Sequence changes in an antibody Fv designed against a LuxR-family regulator

The target was a LuxR C-terminal-related transcriptional regulator from Actinomycetes, possibly a single domain of it.

Target sequence (residues cited without a prefix): MTVTAARRPAQLIEPVQSSGPARSSGPALDASDLRILTMVADGHQIDVVAQRLNLSSRTVRRRTKAMCDRFGARAPIQVAVWAARHGLI

Starting Fv (heavy chain H: and light chain L:, each numbered sequentially): VH: EVKLVESGGGLVQPGGSRKLSCAASGFTFSDYYMAWVRQAPGKGPEWVAFINSINNKKYYADTVTGRFTISRENAKNTLYLEMSSLRSEDTAMYYCARVLLTEDGIIPMDYWGQGTSVTVSS VL: DVVMTQTPLSLPVSLGDQASISCRSSQSIVDEFGLISLHWYLQKPGQSPKLLIYKISTRASGVPDRFSGSGSGTDFTLKISRVEAEDLGVYFCSQRLEVPTTFGGGTKLEIK

The two are predicted to dock like this:
């Protein structure tokens, strides 16, 4: 059993959208996305991000587009600033 | 099963120091952001400190800034809170909490340990 | 800091009753993307708090569907459709518009 990371009392197991303001299009934000956002916040271009994280540039562009779509952002830097303000990065 | 076990509490005089530990098991500790939250008797919880797992960035409540230090040892699955210059208002049950990164970047504290009591008294 | 005010402070009920707990923030907690980090925790007697509902209305794993959350802006509500003995304890709301997280003072759900 995935011990309690996914199944513990009062813990998130299902990403169920409900009432309230939510943006649910695209993949969920994960640790890989936060590493991309950290480099975006430092001002790195997509190809540099891809190189340093051992991802293809296509993957980085896909993930940043998905983040922008999910949050309604015009550019990945807006998501990065939000993430920094919330202590994610 | 996820376990968070706090230790290091006890009675301490004002101006004194304490180091709290939180032993984690049952999950990949290095993947999770972690927090300390305290609760004085009869009161609501008060967030104390937060450390992320991306770059170990640390955040502190204004009430403890400059006096408390959060840290982690991923190799030992252990979270720490070093407390100095303790005051009577620091008296509380101190909880170690695991922080869940949700799909929208919302970070609730999804699992709390049982706590360790710190009493600051003459 | 954002102050969270809960009412009532104490809520006596009979088992099977519906219960409603209010949480109000001192300012809007809607962020620039329209997200509201409003969470509910239950602390049973002698235990630590446990996450019950996050993001206003999403139940945490293992939480029965008799718990529901709603609200917007500054006013939020937790409802329990049929109170059971295991639901007794103190309920806390929390918010995180930006650092720091702040909590309400609690509402004690108890048998009358």
């Amino acid at each position: 059993m995935t011990v309690t990371a996914a199944r513990r009392p009062a813990q998130l197991i299902e990403p169920v959208q409900s009432s309230g303001p939510a943006r649910s299009s695209g993949p969920a934000l994960d640790a890989s996305d936060l590493r991309i956002l950290t480099m975006v916040a430092d001002g790195h271009q997509i190809d540099v991000v891809a190189q340093r994280l051992n991802l293809s540039s296509r993957t980085v562009r896909r993930r940043t587009k998905a983040m922008c779509d999910r949050f309604g952002a015009r550019a990945p830097i807006q998501v990065a600033v939000w993430a920094a303000r919330h202590g994610l990065i | 099963e996820v376990k968070l076990v706090e230790s290091g509490g006890g009675l301490v005089q004002p101006g004194g120091s304490r180091k709290l530990s939180c032993a984690a098991s049952g999950f990949t500790f290095s993947d999770y952001y972690m927090a300390w939250v305290r609760q004085a008797p009869g009161k609501g919880p008060e967030w104390v400190a937060f450390i992320n797992s991306i770059n170990n960035k640390k955040y502190y409540a204004d009430t403890v800034t400059g006096r408390f230090t959060i840290s982690r040892e991923n190799a030992k699955n252990t979270l720490y809170l070093e407390m100095s210059s303790l005051r009577s208002e620091d008296t509380a049950m101190y909880y170690c909490a695991r922080v869940l990164l949700t799909e929208d970047g919302i970070i609730p504290m999804d699992y709390w340990g049982q706590g360790t009591s710190v009493t600051v008294s003459s | 800091d954002v102050v969270m005010t809960q009412t009532p402070l104490s809520l006596p009920v009979s088992l099977g009753d519906q219960a409603s707990i209010s949480c109000r923030s001192s300012q809007s907690i809607v962020d620039e993307f329209g997200l509201i980090s409003l969470h509910w925790y239950l602390q049973k007697p002698g235990q630590s708090p446990k996450l019950l509902i996050y993001k206003i209305s999403t139940r945490a794993s293992g939480v029965p569907d008799r718990f529901s959350g709603s609200g917007s802006g500054t006013d939020f509500t937790l409802k329990i459709s049929r109170v059971e003995a295991e639901d007794l304890g103190v309920y806390f709301c929390s918010q995180r518009l930006e650092v720091p997280t702040t909590f309400g003072g609690g509402t004690k759900l108890e048998i009358k």

All structures and effects described here were predicted by computation, and none was measured experimentally.

Predicted affinity after H:F27->H and H:I107->V stood about level with that of the running best, here the starting design. Neither side chain at H:27 made steady contact with the target. H:I107, in CDR-H3, had rested against L88, which the shorter valine only grazed, and H:E103 lost contact with P15. These losses appeared to cost little, and the starting design was retained.

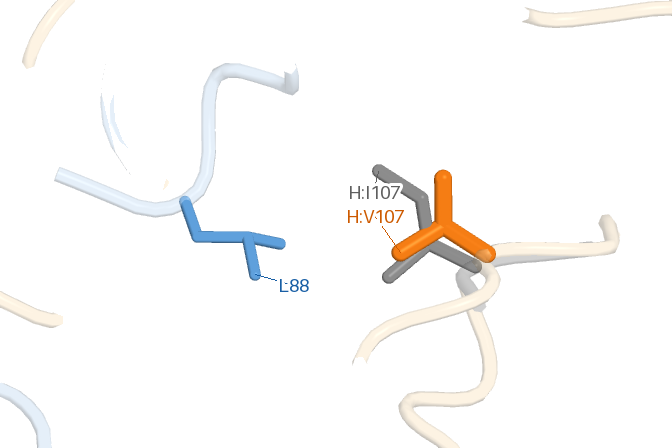
H:I107->V near L88, with the old binder overlaid on the new pose; close-ups show the old side chain in gray, the new one in orange and target residues in blue. These views use one predicted model apiece and draw its polar contacts as dashes; the text goes by what most predictions agree on, which may be fewer bonds.

Predicted affinity for the L:E98->G variant went up sharply. The CDR-L3 glutamate had only brushed R85, and the glycine lay just as lightly against R85 and H86. The pose shifted, however: L:V99 settled against H86 and H:N52 gained a hydrogen bond to the G87 backbone, while H:Y59 lost its bond to the I89 backbone and H:E103 left P15. A small, flexible residue probably let the loop fit the target's C-terminal end more closely. This variant became the running best.

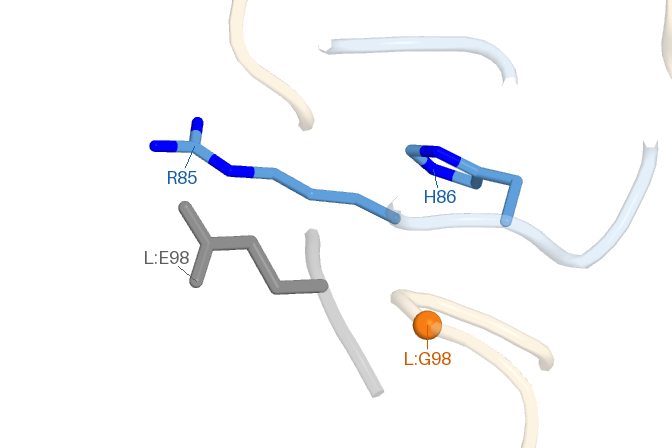
L:E98->G beside R85 and H86.

Modelled binding after H:I54->V and L:L97->H was worse than that of the running best. In CDR-H2, the isoleucine had covered the helical residues A31 and L34, whereas valine reached only L34. L:H97 lacked the backbone hydrogen bond that leucine had made to H86, and H:E103 lost its backbone bond to R70. Either change could have been responsible, and neither was kept.

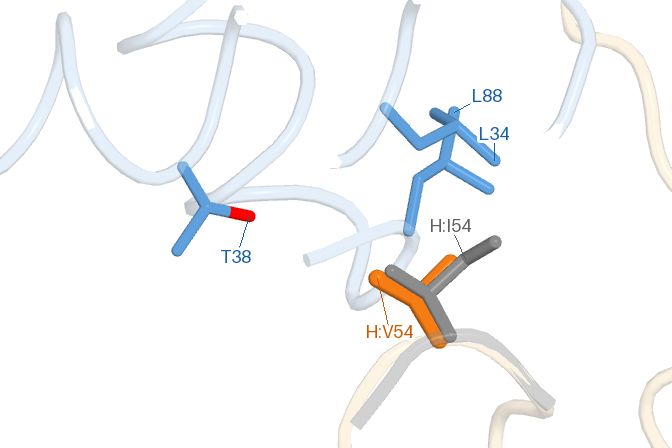
H:I54->V with L34, T38 and L88, the old binder overlaid on the new pose.

For the variant with H:I54->V and H:D104->E, predicted affinity fell relative to the running best. Valine again held L34 but gave up A31. H:D104 had skimmed S24, R70, F71 and W82, and the longer glutamate skimmed only F71 and W82. The recurring loss of A31 suggested that the extra carbon of isoleucine was useful, although the valine was not tested alone.

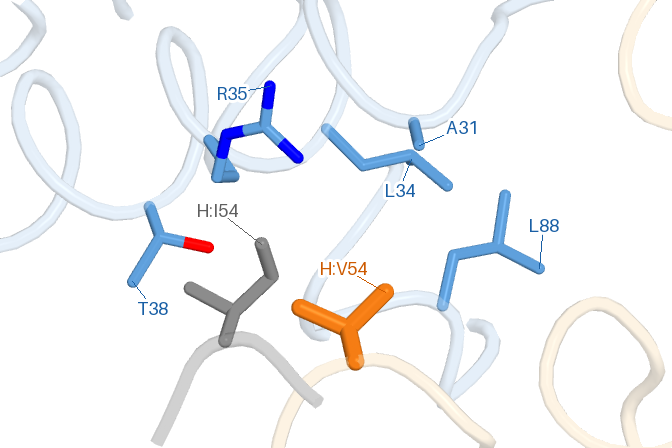
H:I54->V with A31, L34, R35, T38 and L88.

Computed affinity after L:R96->E stood below that of the running best. The CDR-L3 arginine had donated a hydrogen bond to the H86 backbone, a role that a carboxylate cannot fill, and the glutamate made only marginal contact there. The shifted pose added a salt bridge from H:D104 to R23 and hydrogen bonds from H:Y59 to I89 and from L:V99 to R85, but these apparently did not compensate.

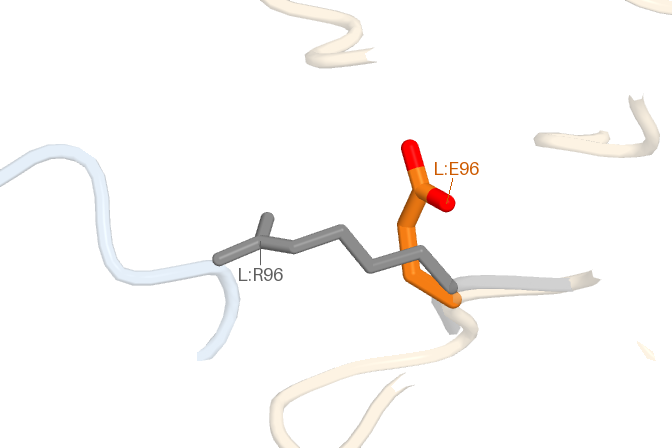
L:R96->E, with the old binder overlaid on the new pose and no target residue near enough to draw.

Predicted affinity for the variant with H:D104->Y and L:L35->K went down. Tyrosine replaced the glancing contacts of aspartate with packing against A28, R70 and F71 and a hydrogen bond to the R70 backbone. In CDR-L1, however, lysine abandoned the contact that leucine had made with F71. H:E103 also lost its bond to R70, and L:D31 its packing with H86. A charge may have suited the aromatic surface poorly, but the two changes could not be judged separately.

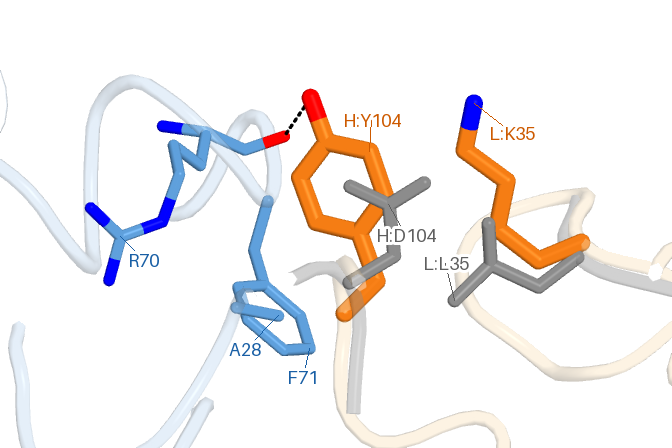
H:D104->Y and L:L35->K with A28, R70 and F71, the old binder overlaid on the new pose.

Expected binding after H:N55->K and L:L97->V was much worse than that of the running best. Valine preserved the backbone bond from L:97 to H86, while lysine lost the faint contact of H:N55 with I89. Nearby, H:N52 moved its hydrogen bond from G87 to L88, H:K57 met I89, and H:Y33 lost its bond to the L88 backbone. H:E103 also left A28. This rearrangement may have mattered more than the contacts of either changed residue.

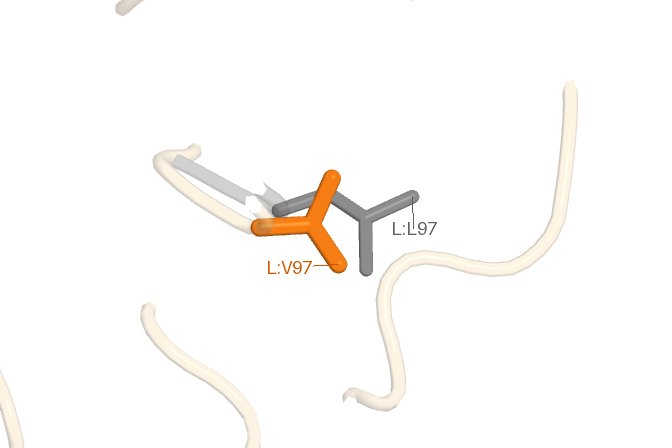
L:L97->V, with the old binder overlaid on the new pose and no target residue within drawing range.

For the H:N55->V variant, predicted affinity stayed roughly level with the running best. Valine made a firm nonpolar contact with I89, which asparagine had scarcely reached. Added contact with this terminal residue seemed to be worth little, and the change was not carried forward.

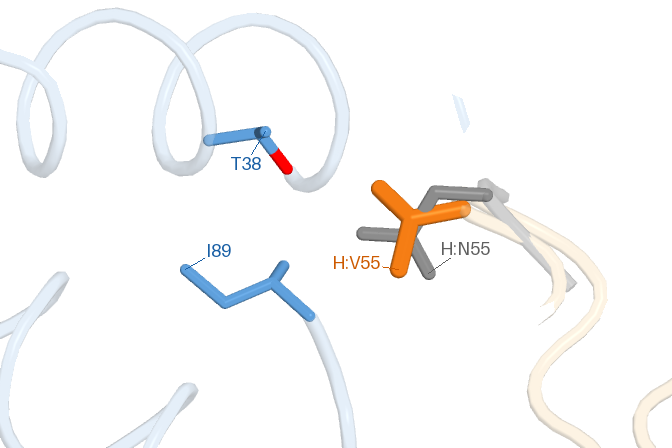
H:N55->V near T38 and I89.

Modelled affinity after H:I54->F and L:S57->V stood below that of the running best. The ring lay along L34, R35 and T38 but no longer covered A31. Position L:57, in CDR-L2, had no steady contact before or after. As with valine at H:54, the drop coincided with the loss of A31, so fit may have counted for more than bulk, though a cost from L:V57 could not be excluded.

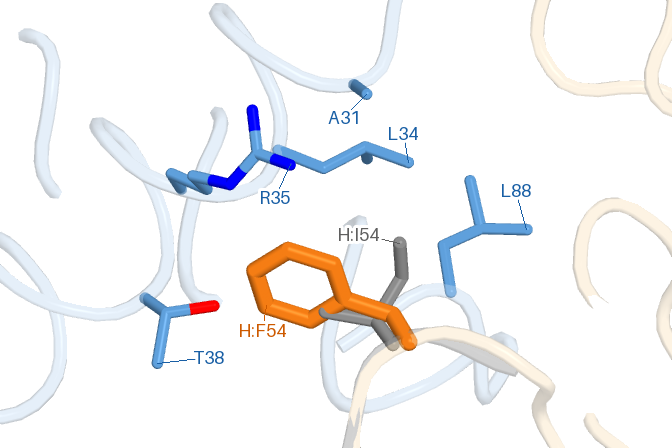
H:I54->F with A31, L34, R35, T38 and L88, the old binder overlaid on the new pose.

Predicted affinity for the H:I107->T variant stayed about the same. Like valine before it, threonine kept only a slight contact with L88. H:L101 moved against L88 and H:K57 against I89, perhaps making up the difference. The position thus seemed tolerant of smaller branched residues, and isoleucine was retained.

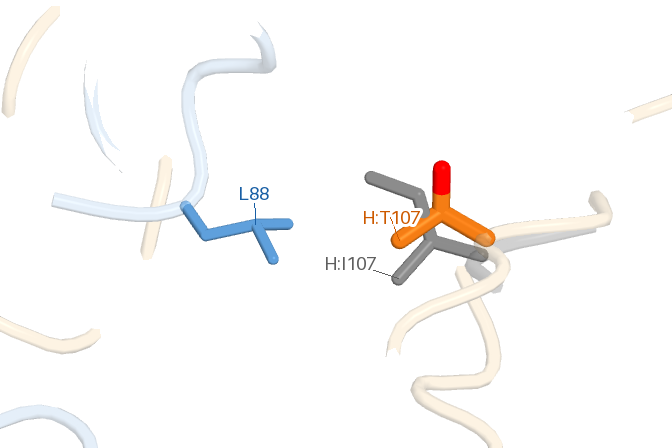
H:I107->T near L88, with the old binder overlaid on the new pose.

Computed binding after L:V30->F and L:G98->K was far worse than that of the running best. Position L:30 made no steady contact with either side chain. Lysine only grazed R85, and the contacts gained with glycine were undone: L:V99 left H86, H:N52 lost G87, and H:Y59 returned to I89. The resemblance to the original glutamate suggested that a long side chain of either charge hindered the fit, although L:F30 may have contributed.

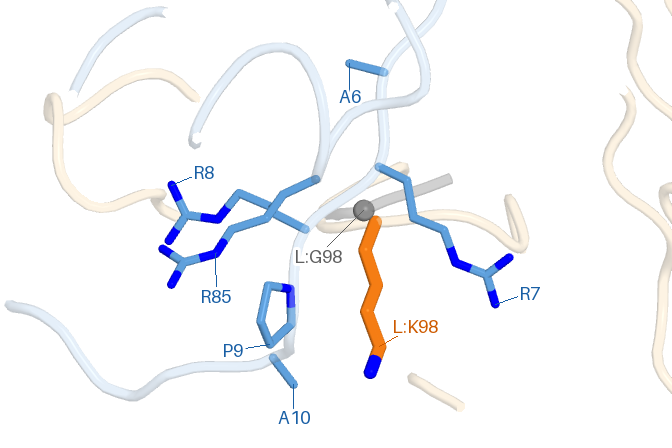
L:G98->K with R85 and the stretch from A6 to A10, the old binder overlaid on the new pose.

For the variant with H:I54->S and L:V30->A, predicted affinity fell steeply relative to the running best. The small, polar serine lost both A31 and L34. Position L:30 still had no steady contact, yet its CDR-L1 neighbors loosened, with L:F33 leaving V79 and L:L35 leaving F71, and H:E103 also parted from A28. Two hydrophobic patches were therefore eroded together, the second possibly because L:V30 had supported the shape of its loop.

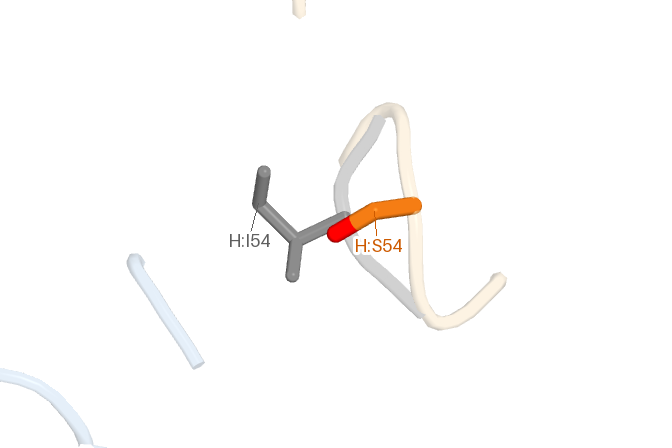
H:I54->S, with the old binder overlaid on the new pose and no target residue near enough to draw.

Expected affinity after L:L35->V and L:R96->H stood far below that of the running best. Histidine kept the hydrogen bond to the H86 backbone, but valine, shorter than leucine, lost F71. The contacts of H:N52 with G87 and L:V99 with H86 also disappeared, while H:Y59 regained I89. Hydrophobic reach at L:35 may have mattered, and preserving the bond at L:96 was not sufficient.

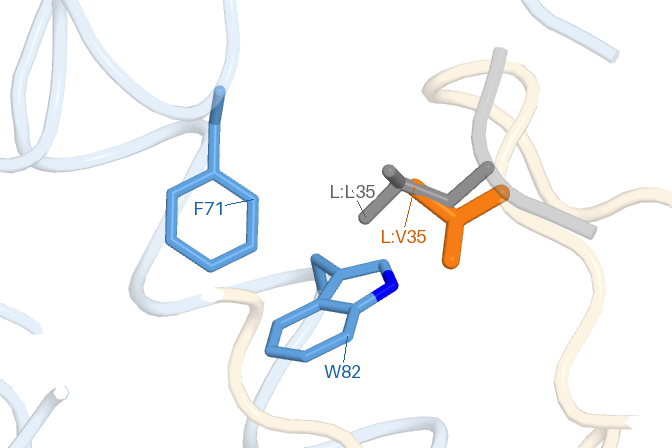
L:L35->V near F71 and W82.

Predicted affinity for the variant with H:N52->V and L:V99->R went down. Valine traded the asparagine's hydrogen bond to G87 for nonpolar contact with L88. Arginine, replacing a valine that had rested on H86, bonded to the backbone of A84 and R85 and lay against G87. H:Y33, H:I54 and H:Y59 gained contacts with L34, R35 and I89, respectively, but L:L97 lost its bond to H86. The new contacts apparently did not repay those given up at H86 and G87.

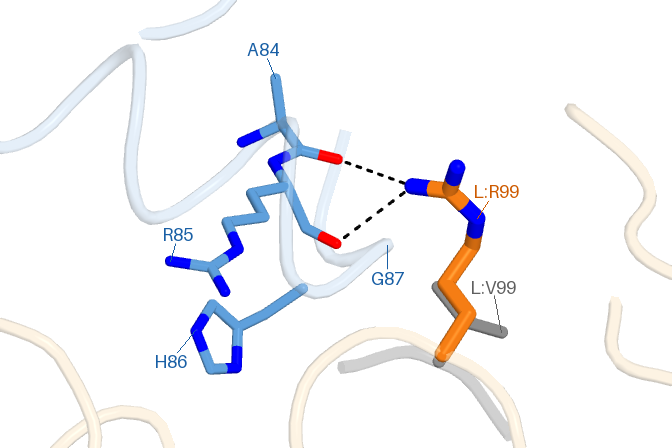
L:V99->R with A84, R85, H86 and G87.

Modelled binding after H:N55->P was much worse than that of the running best. The light contact with I89 vanished, and, more tellingly, H:I54 lost A31 and L34 while H:N52 lost its bond to G87. New contacts from H:Y33 to L34 and H:K57 to I89 did not offset this. Since valine had been tolerated here, the constrained backbone of proline probably distorted CDR-H2.

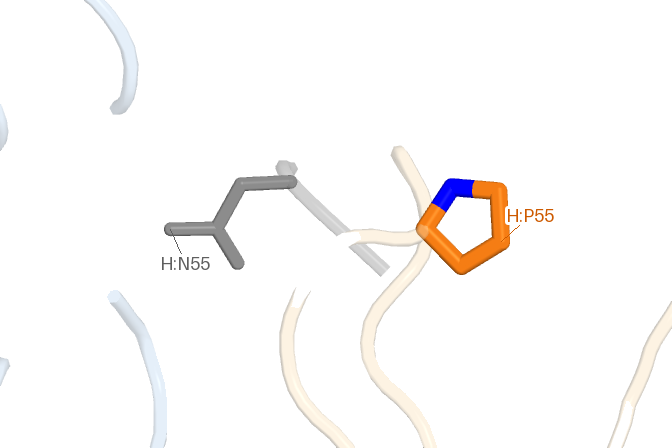
H:N55->P, with the old binder overlaid on the new pose and no target residue within drawing range.

For the H:N52->F variant, predicted affinity fell far below that of the running best. No reliable bound arrangement emerged, so new contacts could not be assigned. Phenylalanine could not reproduce the asparagine's side-chain hydrogen bonding to the G87 backbone, and its ring may also have been too large for the site.

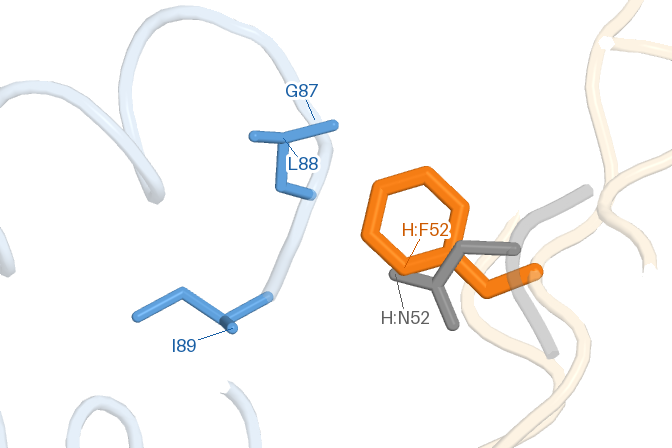
H:N52->F with G87, L88 and I89, the variant overlaid on the earlier design's pose.

Predicted affinity after H:Y33->D and H:E103->S stood above that of the running best. In CDR-H1, tyrosine had both rested against L88 and bonded to its backbone, whereas aspartate hardly reached it. H:E103 had contacted A28 and made a backbone bond to R70; serine instead lay against S25 and paired backbone to backbone with G26. The smaller residue may have let CDR-H3 run alongside this target loop, but the pose was different and neither change could be credited alone. Both entered the running best.

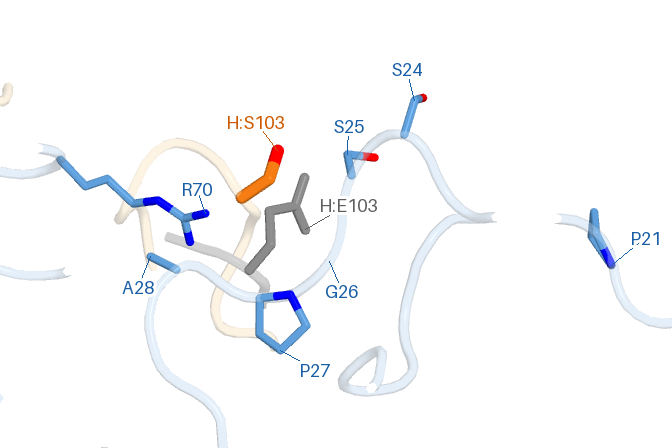
H:E103->S with P21, S24 through A28, and R70.

Predicted affinity for the variant with H:L100->D and H:P108->K went up. Neither CDR-H3 position had steady contact with the target before or after. In the shifted pose, H:S103 gained packing and a backbone-to-backbone hydrogen bond with R23. The effect was probably indirect, through the shape of the loop, and direct contacts did not explain it. Both changes were kept.

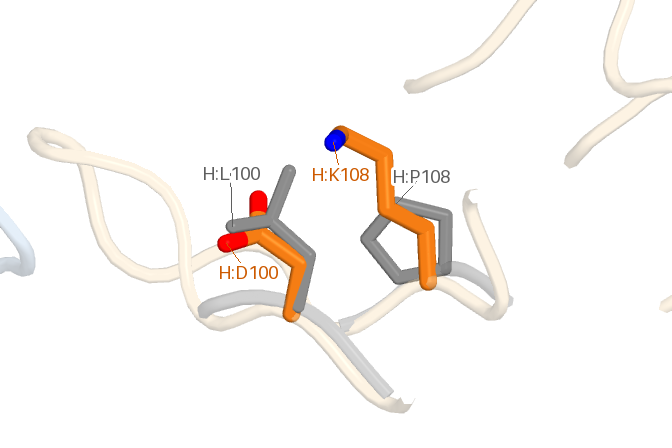
H:L100->D and H:P108->K, with the old binder overlaid on the new pose and no target residue near enough to draw.

The best design overall carried L:E98->G, H:Y33->D, H:E103->S, H:L100->D and H:P108->K. Its interface was modelled with confidence, and its predicted affinity was far above that of the starting design.

Final sequence: VH: EVKLVESGGGLVQPGGSRKLSCAASGFTFSDYDMAWVRQAPGKGPEWVAFINSINNKKYYADTVTGRFTISRENAKNTLYLEMSSLRSEDTAMYYCARVDLTSDGIIKMDYWGQGTSVTVSS VL: DVVMTQTPLSLPVSLGDQASISCRSSQSIVDEFGLISLHWYLQKPGQSPKLLIYKISTRASGVPDRFSGSGSGTDFTLKISRVEAEDLGVYFCSQRLGVPTTFGGGTKLEIK

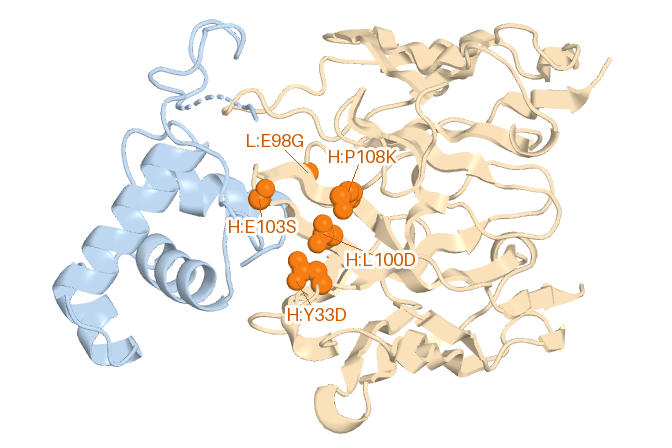
The whole final complex, with the target in pale blue, the binder in pale orange and side chains that differ from the start as orange spheres.

The predictions favored a close fit to the target's C-terminal residues, R85 to L88. This involved glycine at L:98, a hydrogen-bond donor such as arginine at L:96 for H86, and a compact polar asparagine at H:52 for the G87 backbone. The backbones of L:L97 and L:V99 bonded to H86 and R85, while H:F50 and H:Y59 lay against G87. H:I107 covered W82, H86 and L88 in the final design, although smaller residues had been tolerated there earlier.

The favored design also covered two hydrophobic patches. Isoleucine at H:54 met A31, L34 and R35. Aromatic L:F33 spanned F71, A73, Q78, V79 and W82, with leucine at L:35 also reaching F71 and W82, flanked by a hydrogen bond from L:D31 to W82 and a salt bridge from L:E32 to R85. CDR-H3 engaged the loop from R23 to L29 through the nonpolar H:L101 and the backbones of H:T102 and the small H:S103, with aspartate at H:100 and lysine at H:108 possibly helping indirectly.

The predictions disfavored glutamate at L:96 or L:98, phenylalanine at H:52 and proline at H:55. On the weaker evidence of paired changes, they also disfavored lysine at L:98 and the replacements tried for H:I54, L:L35 and L:V30. Added contacts did not reliably raise predicted affinity, particularly when existing ones around H86 and G87 or on the hydrophobic patches were lost in exchange.